Editing a Minibinder for POP5

The target is ribonuclease P/MRP protein subunit POP5 from Batrachochytrium dendrobatidis: MVRFKNRYLLCEIIFENGKISESLNLYQILNAIKESLSTNFGVFGLGVLAISLQVKYFNPFTGLAIVRVNRDYMRLVWACVSLITAINKRICMVKVVHVGGTIKLVQSQAIKYNQTIISKLRSDLVLSGN

The starting design is a helical minibinder of 88 residues: EEYEYMSKKEFEDMMNELAEELKDAFEKLIKKVKSSEEKKLLRAMERNQISMFRRWRQKNPNSSSSEKRIVVKIWKRPIAELKRLAKQ

Predicted complex (target, then binder):
Amino acid sequence: MVRFKNRYLLCEIIFENGKISESLNLYQILNAIKESLSTNFGVFGLGVLAISLQVKYFNPFTGLAIVRVNRDYMRLVWACVSLITAINKRICMVKVVHVGGTIKLVQSQAIKYNQTIISKLRSDLVLSGN
Amino acid sequence: EEYEYMSKKEFEDMMNELAEELKDAFEKLIKKVKSSEEKKLLRAMERNQISMFRRWRQKNPNSSSSEKRIVVKIWKRPIAELKRLAKQ
């Protein structure tokens, strides 16, 4: 059976002020990526690249998202994602942290990366307990 | 320690240098792709990014020093990511 070959991009969304919007959802992430594809590639972006594009996961507390893309267009989508400067009118950056061939592999990487984010937040806090 | 003063000329010079770095990153990425159609799309993406900077300047002629520094920072980030992608 012939199937699409996909890649999964683990993306970290970092807002300028460090605060993640409570109202931000995966559809807004998807729309931001589609807007970047349309801006940069026009009809090709929407008609070809966006068809296989999915946001499979988004955690608004860590800013981690998993984006499914067609393997053949991964570099174009990666470039578009990296060029995002705002989502829902809020200034941000999007960093591709890992790439994997299966969602299971990238979910495992997301868990590990969550732990580093949480550890960094804990080290930035001053314990007030004596 | 909010921000260091940045003149309009300093901002323009920094943004021009970033545009050159962006062009270099795109050229490296374009050399790695095989398809002439993909190359054309990447060149269009490069032009679009430079155009977005120009539009921002036209709409924000009296931006503050902190706004100027934020815009420089925002544009630096994509360049770093494109360089990383070009190494793949």

The binder's second and third helices lie against a largely hydrophobic patch of the target that includes Phe41, Leu76, Ala79 and Leu83. Target Asn40 and Arg75 border this patch, and a strand running through Met93 and Val96 lies alongside. All structures and outcomes here come from computer prediction and assessment of the interface, not from experiment. Each variant is built on the best design so far and compared with it.

1. What does E81T do? Binder Glu81, on the third helix, rests against target Ser82 and Lys95. The edit is predicted to be harmful, and the variant cannot be placed reliably on the target. Threonine is shorter and branches close to the backbone, so it may both lose reach and strain the helix.

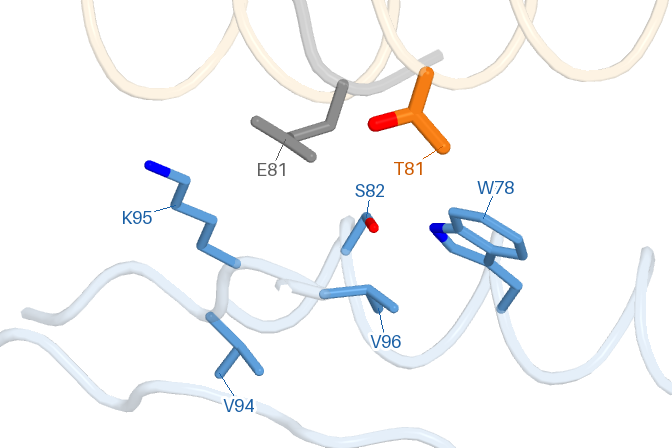
E81T near target Trp78, Ser82, Lys95 and Val96, with the old side chain gray, the new one orange and the target's residues blue. These views use one predicted model apiece and draw its polar contacts as dashes; some don't hold up in repeat predictions, and the text doesn't count them.

2. Binder Leu42, on the second helix, touches target Leu76; how does L42K fare? The modelled interface deteriorates sharply, leaving no trustworthy binding arrangement. A charged amine is probably a poor partner for this hydrophobic spot.

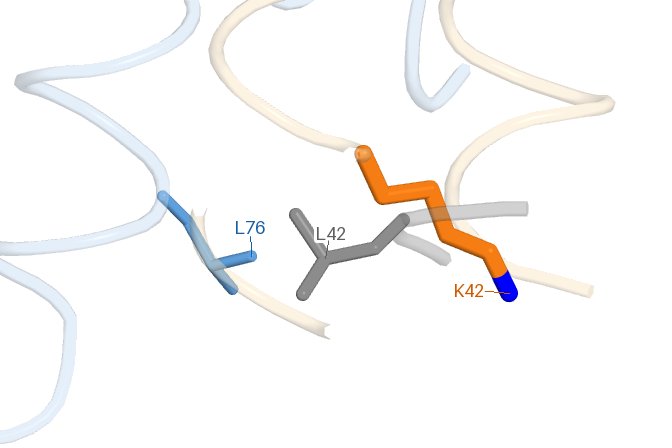
L42K beside target Leu76, with the variant overlaid on the earlier pose.

3. What follows from V33R+E81D? Binder Val33, in a loop, grazes target Arg75, while Glu81 still meets target Ser82 and Lys95. The pair is inferior by the score, and its placement is uncertain. Arginine could repel target Arg75 and aspartate could be too short, but their effects cannot be separated.

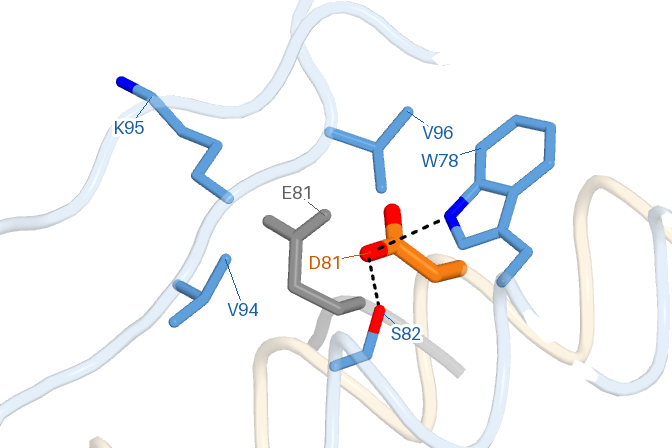
E81D near target Trp78, Ser82, Lys95 and Val96.

4. Binder Lys32, on the first helix, makes no lasting contact with the target; does K32S matter? It is predicted to stabilize the complex and is carried forward. Ser32 forms a hydrogen bond with target Arg75, as does the backbone of binder Leu85. Replacing a long, positive side chain with a small hydroxyl plausibly lets that arginine settle against the binder.

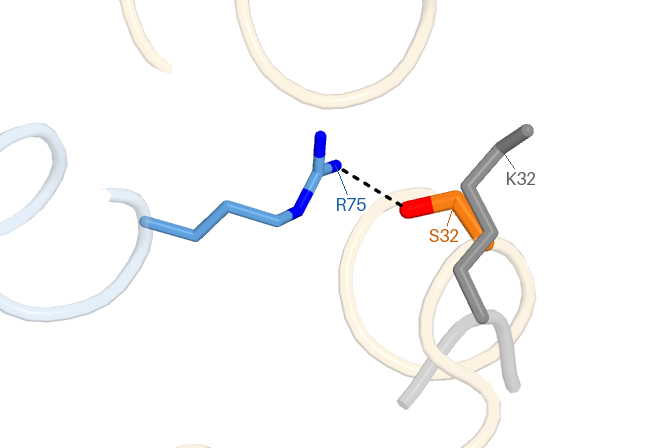
K32S beside target Arg75.

5. How does L29E+V33E compare? Binder Leu29, on the first helix, brushes target Arg75 and Ala79, and Val33 now rests on that arginine. The variant is far inferior by the score, with no dependable pose. Although glutamates might pair with an arginine, losing nonpolar packing here may cost more than charge attraction returns.

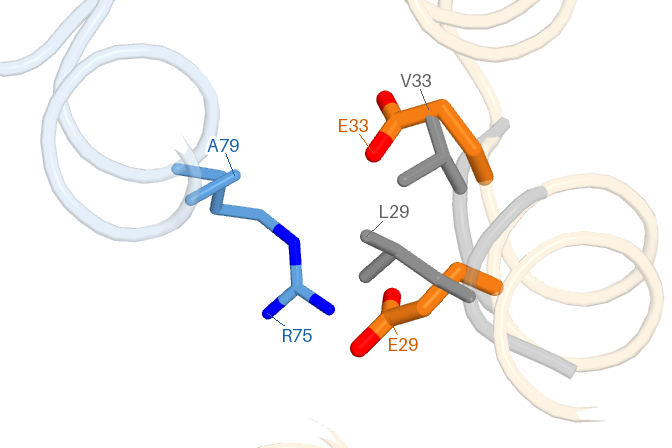
L29E+V33E near target Arg75 and Ala79, overlaid on the earlier pose.

6. What about S66R, at a third-helix position with no steady target contact? The edit is predicted to be harmless but brings no real gain, and it is not kept. Arg66 also stays clear of the target, which probably explains the indifference.

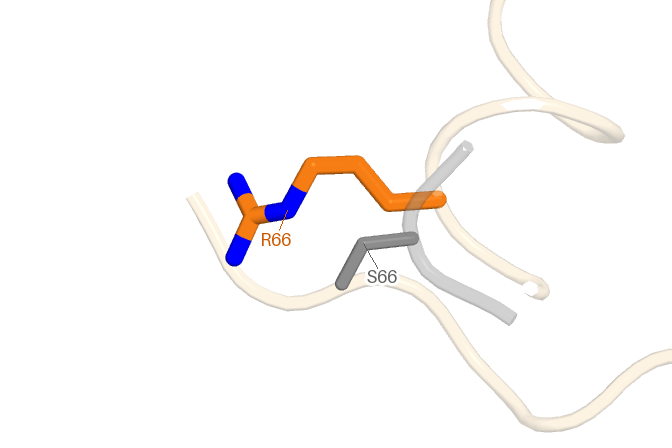
S66R, with no target residue near enough to be drawn.

7. What happens with E38A+R77A+R84K? Binder Glu38 touches target Leu76, Arg77 lies on target Met93, and Arg84 hydrogen-bonds to the backbone of target Val96. The modelled interface deteriorates. Ala77 and Lys84 keep those contacts, and binder Glu81 gains a bond to the same backbone, but Ala38 hardly reaches target Leu76 and binder Val33 slips off target Arg75. Thinner packing may be responsible, though no single edit can be blamed.

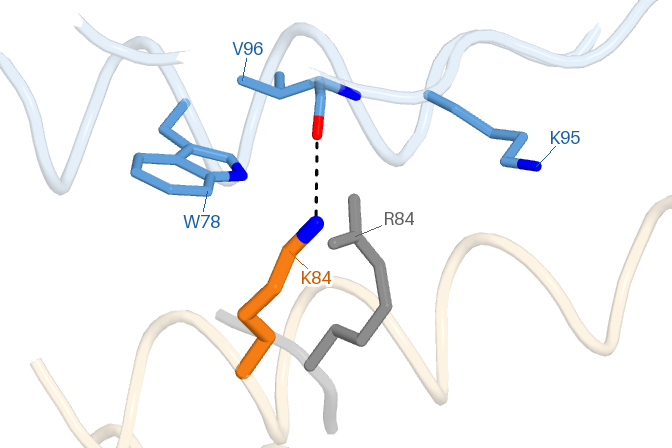
R84K near target Trp78, Lys95 and Val96.

8. How does F26V+Q49D turn out? Binder Phe26, on the first helix, only skims target Leu83, whereas Gln49, on the second, lies against it and hydrogen-bonds to target Asn40. The pair is predicted to destabilize the complex severely, and no reliable pose emerges. Aspartate may fall short of target Asn40 while bringing charge near the leucine, and the smaller valine may loosen the binder's core.

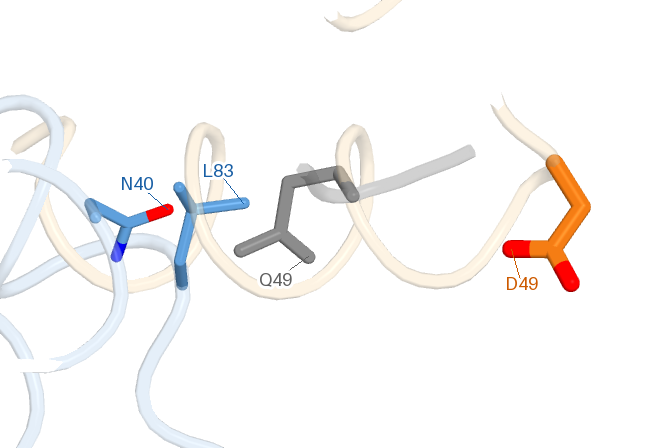
Q49D near target Asn40 and Leu83, overlaid on the earlier pose.

9. And F26E+N48E+L82F? Besides Phe26, this replaces binder Asn48, which hydrogen-bonds to target Asn40 and the backbone of target Thr39, and binder Leu82, which sits on target Ala79 and Leu83. The combination is predicted to be very harmful, and the binder's position becomes uncertain. Buried charge, disrupted hydrogen bonds and an oversized ring are all possible causes.

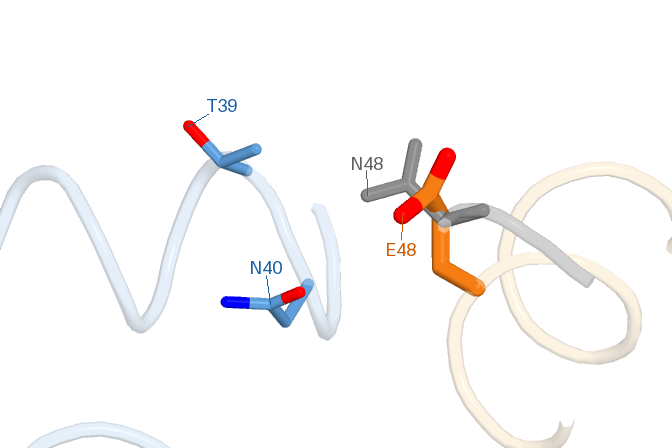
N48E beside target Thr39 and Asn40.

10. Binder Arg77, on the third helix, lies against target Met93; what does R77N do? The modelled interface improves, and this becomes the best design so far. Asn77 keeps the methionine contact and adds a hydrogen bond to the backbone of target Val94, while binder Glu81 bonds to that of target Val96. A short amide seems well suited to the exposed backbone groups along this strand.

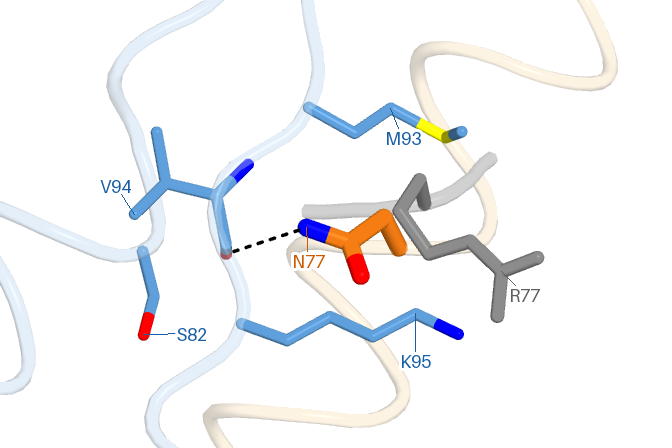
R77N near target Ser82, Met93, Val94 and Lys95.

11. What is the effect of L41I+L85Y+A86D? Binder Leu41 nestles against target Phe41, Phe44 and Leu76. On the third helix, Leu85 contacts target Arg75, Trp78 and Ala79, with a backbone hydrogen bond to the arginine, which Ala86 also grazes. The variant is much inferior by the score and finds no convincing pose. Reshaping two closely fitted leucines may spoil the packing, although the new aspartate could also contribute.

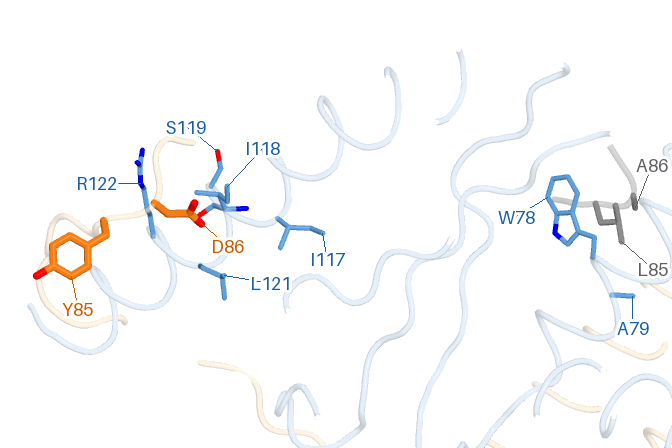
L85Y+A86D overlaid on the earlier pose, with target Trp78, Ala79, Ile118 and Arg122 among the residues drawn.

12. How does A44R+E67R+I70F fare? Binder Ala44 and Glu67 have no stable target contacts, and Ile70, on the third helix, touches target Glu16. Together the edits are predicted to be helpful, and all three are kept. Arg44 lies on target Asn40 and Phe41, while Arg67 touches target Ile91 and forms a salt bridge with target Glu16. Phe70 spreads over target Ile14 to Glu16 and Ile91 to Met93, and binder Trp56 now reaches target Thr85. The wider interface apparently outweighs the contacts that binder Glu81 loses with target Lys95 and Val96, and binder Leu82 with target Ala79. No edit can be credited alone.

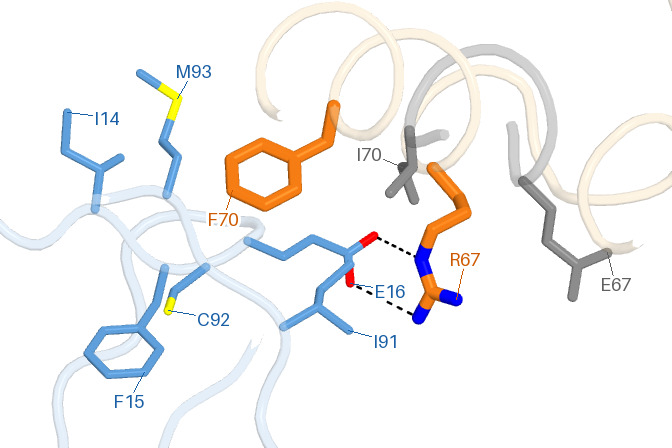
I70F and E67R with target Ile14, Phe15, Glu16, Ile91, Cys92 and Met93.

13. What comes of E81Q+L85I? Binder Glu81 now hydrogen-bonds to target Trp78 and touches target Ser82, while Leu85 rests on target Arg75, Trp78 and Ala79. The pair is superior by the score and is carried forward. Ile85 keeps the same neighbors, and Gln81 adds packing and a backbone hydrogen bond at target Val96. Binder Arg84 regains its bond to that backbone, and binder Gln88 meets target Trp78. Glutamine retains the reach that threonine and aspartate lack and can donate to a carbonyl, which may explain the gain, though the edits are not isolated.

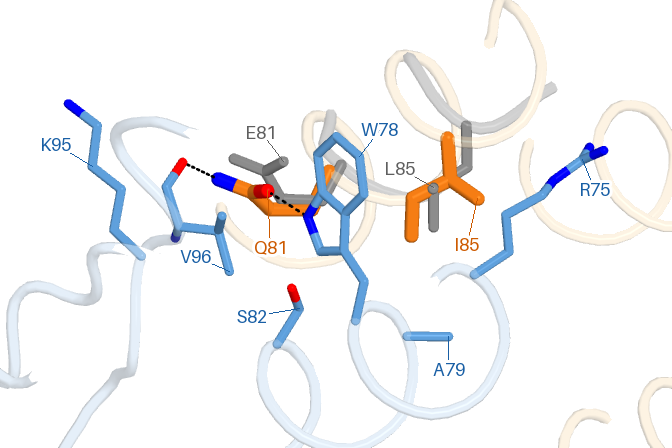
E81Q+L85I among target Arg75, Trp78, Ala79, Ser82, Lys95 and Val96.

14. Binder Asn77 now touches target Met93 and Lys95 and bonds to the backbone of target Val94; what does N77L change? It is predicted to destabilize the complex greatly. The binder shifts, and Leu77 holds no steady target contact. Leucine is similar in size, so the missing amide, which may fix the helix against the strand, is the likely cause.

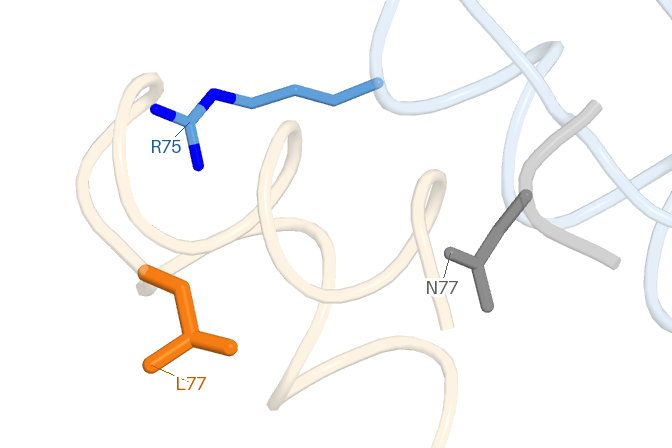
N77L and target Arg75, with the old binder overlaid on the new pose.

15. Binder Val33 again just grazes target Arg75; how does V33I compare? The modelled interface deteriorates drastically, and the variant cannot be confidently positioned. So slight a contact does not explain this result, although the loop may have little room for a larger side chain.

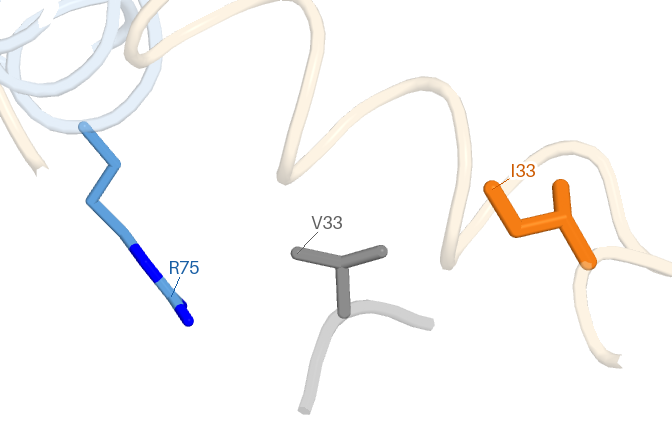
V33I beside target Arg75, overlaid on the earlier pose.

16. What results from V33R+N77H, which replaces both that loop valine and the asparagine bonded to the backbone of target Val94? The pair is predicted to be highly harmful and yields no credible pose. Histidine may not reproduce the amide's geometry, and arginine may crowd or repel target Arg75; either could suffice.

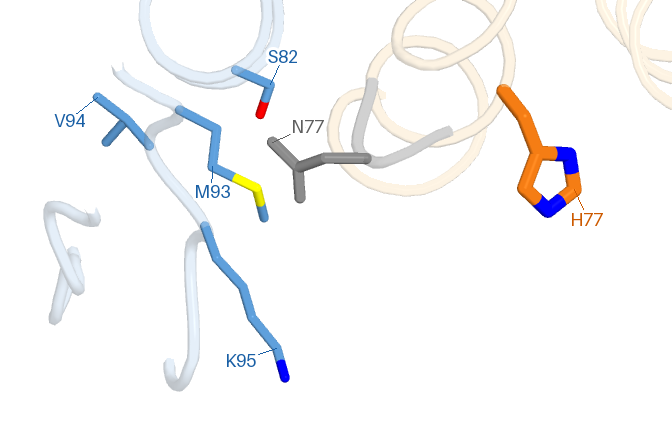
N77H near target Ser82, Met93, Val94 and Lys95, overlaid on the earlier pose.

The best design overall is variant 13, carrying K32S+A44R+E67R+I70F+R77N+E81Q+L85I. It is far superior to the start by the score, and its interface is predicted with confidence: EEYEYMSKKEFEDMMNELAEELKDAFEKLIKSVKSSEEKKLLRRMERNQISMFRRWRQKNPNSSSSRKRFVVKIWKNPIAQLKRIAKQ

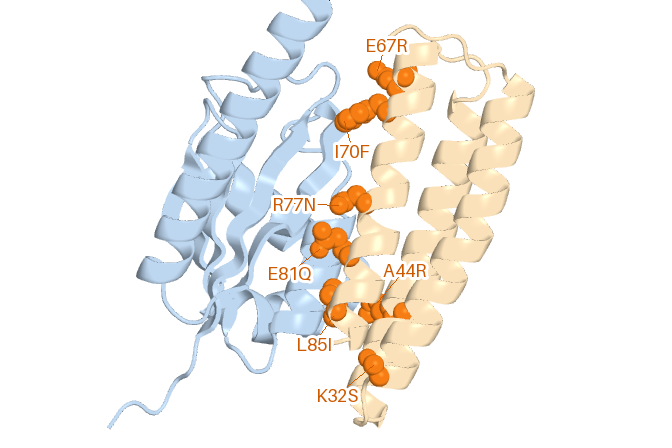
The whole final complex, with the target pale blue, the binder pale orange and the side chains that differ from the start as orange spheres.

For this target, the predictions favor a hydrophobic center with well-placed polar groups around it. Binder Leu41, Leu42, Met45, Leu82 and Ile85 cover the patch around target Phe41, Leu76, Ala79 and Leu83, while binder Asn48 and Gln49 hydrogen-bond to target Asn40. Along the target's strand, the favored arrangement has a short amide at binder position 77, a longer one at 81 and arginine at 84, bonding to the backbone of target Val94 and Val96. A small hydroxyl at binder position 32 suits target Arg75. An aromatic ring at 70 and arginines at 44 and 67 are favored as a group, extending the interface and pairing with target Glu16.

The predictions argue against charge at binder position 42, threonine at 81, leucine at 77 and replacing Val33, even with isoleucine. Acidic residues at binder positions 26, 29, 48 and 49, and aromatic rings at 82 and 85, also look unfavorable, but they appear only alongside other edits, so those warnings are less certain.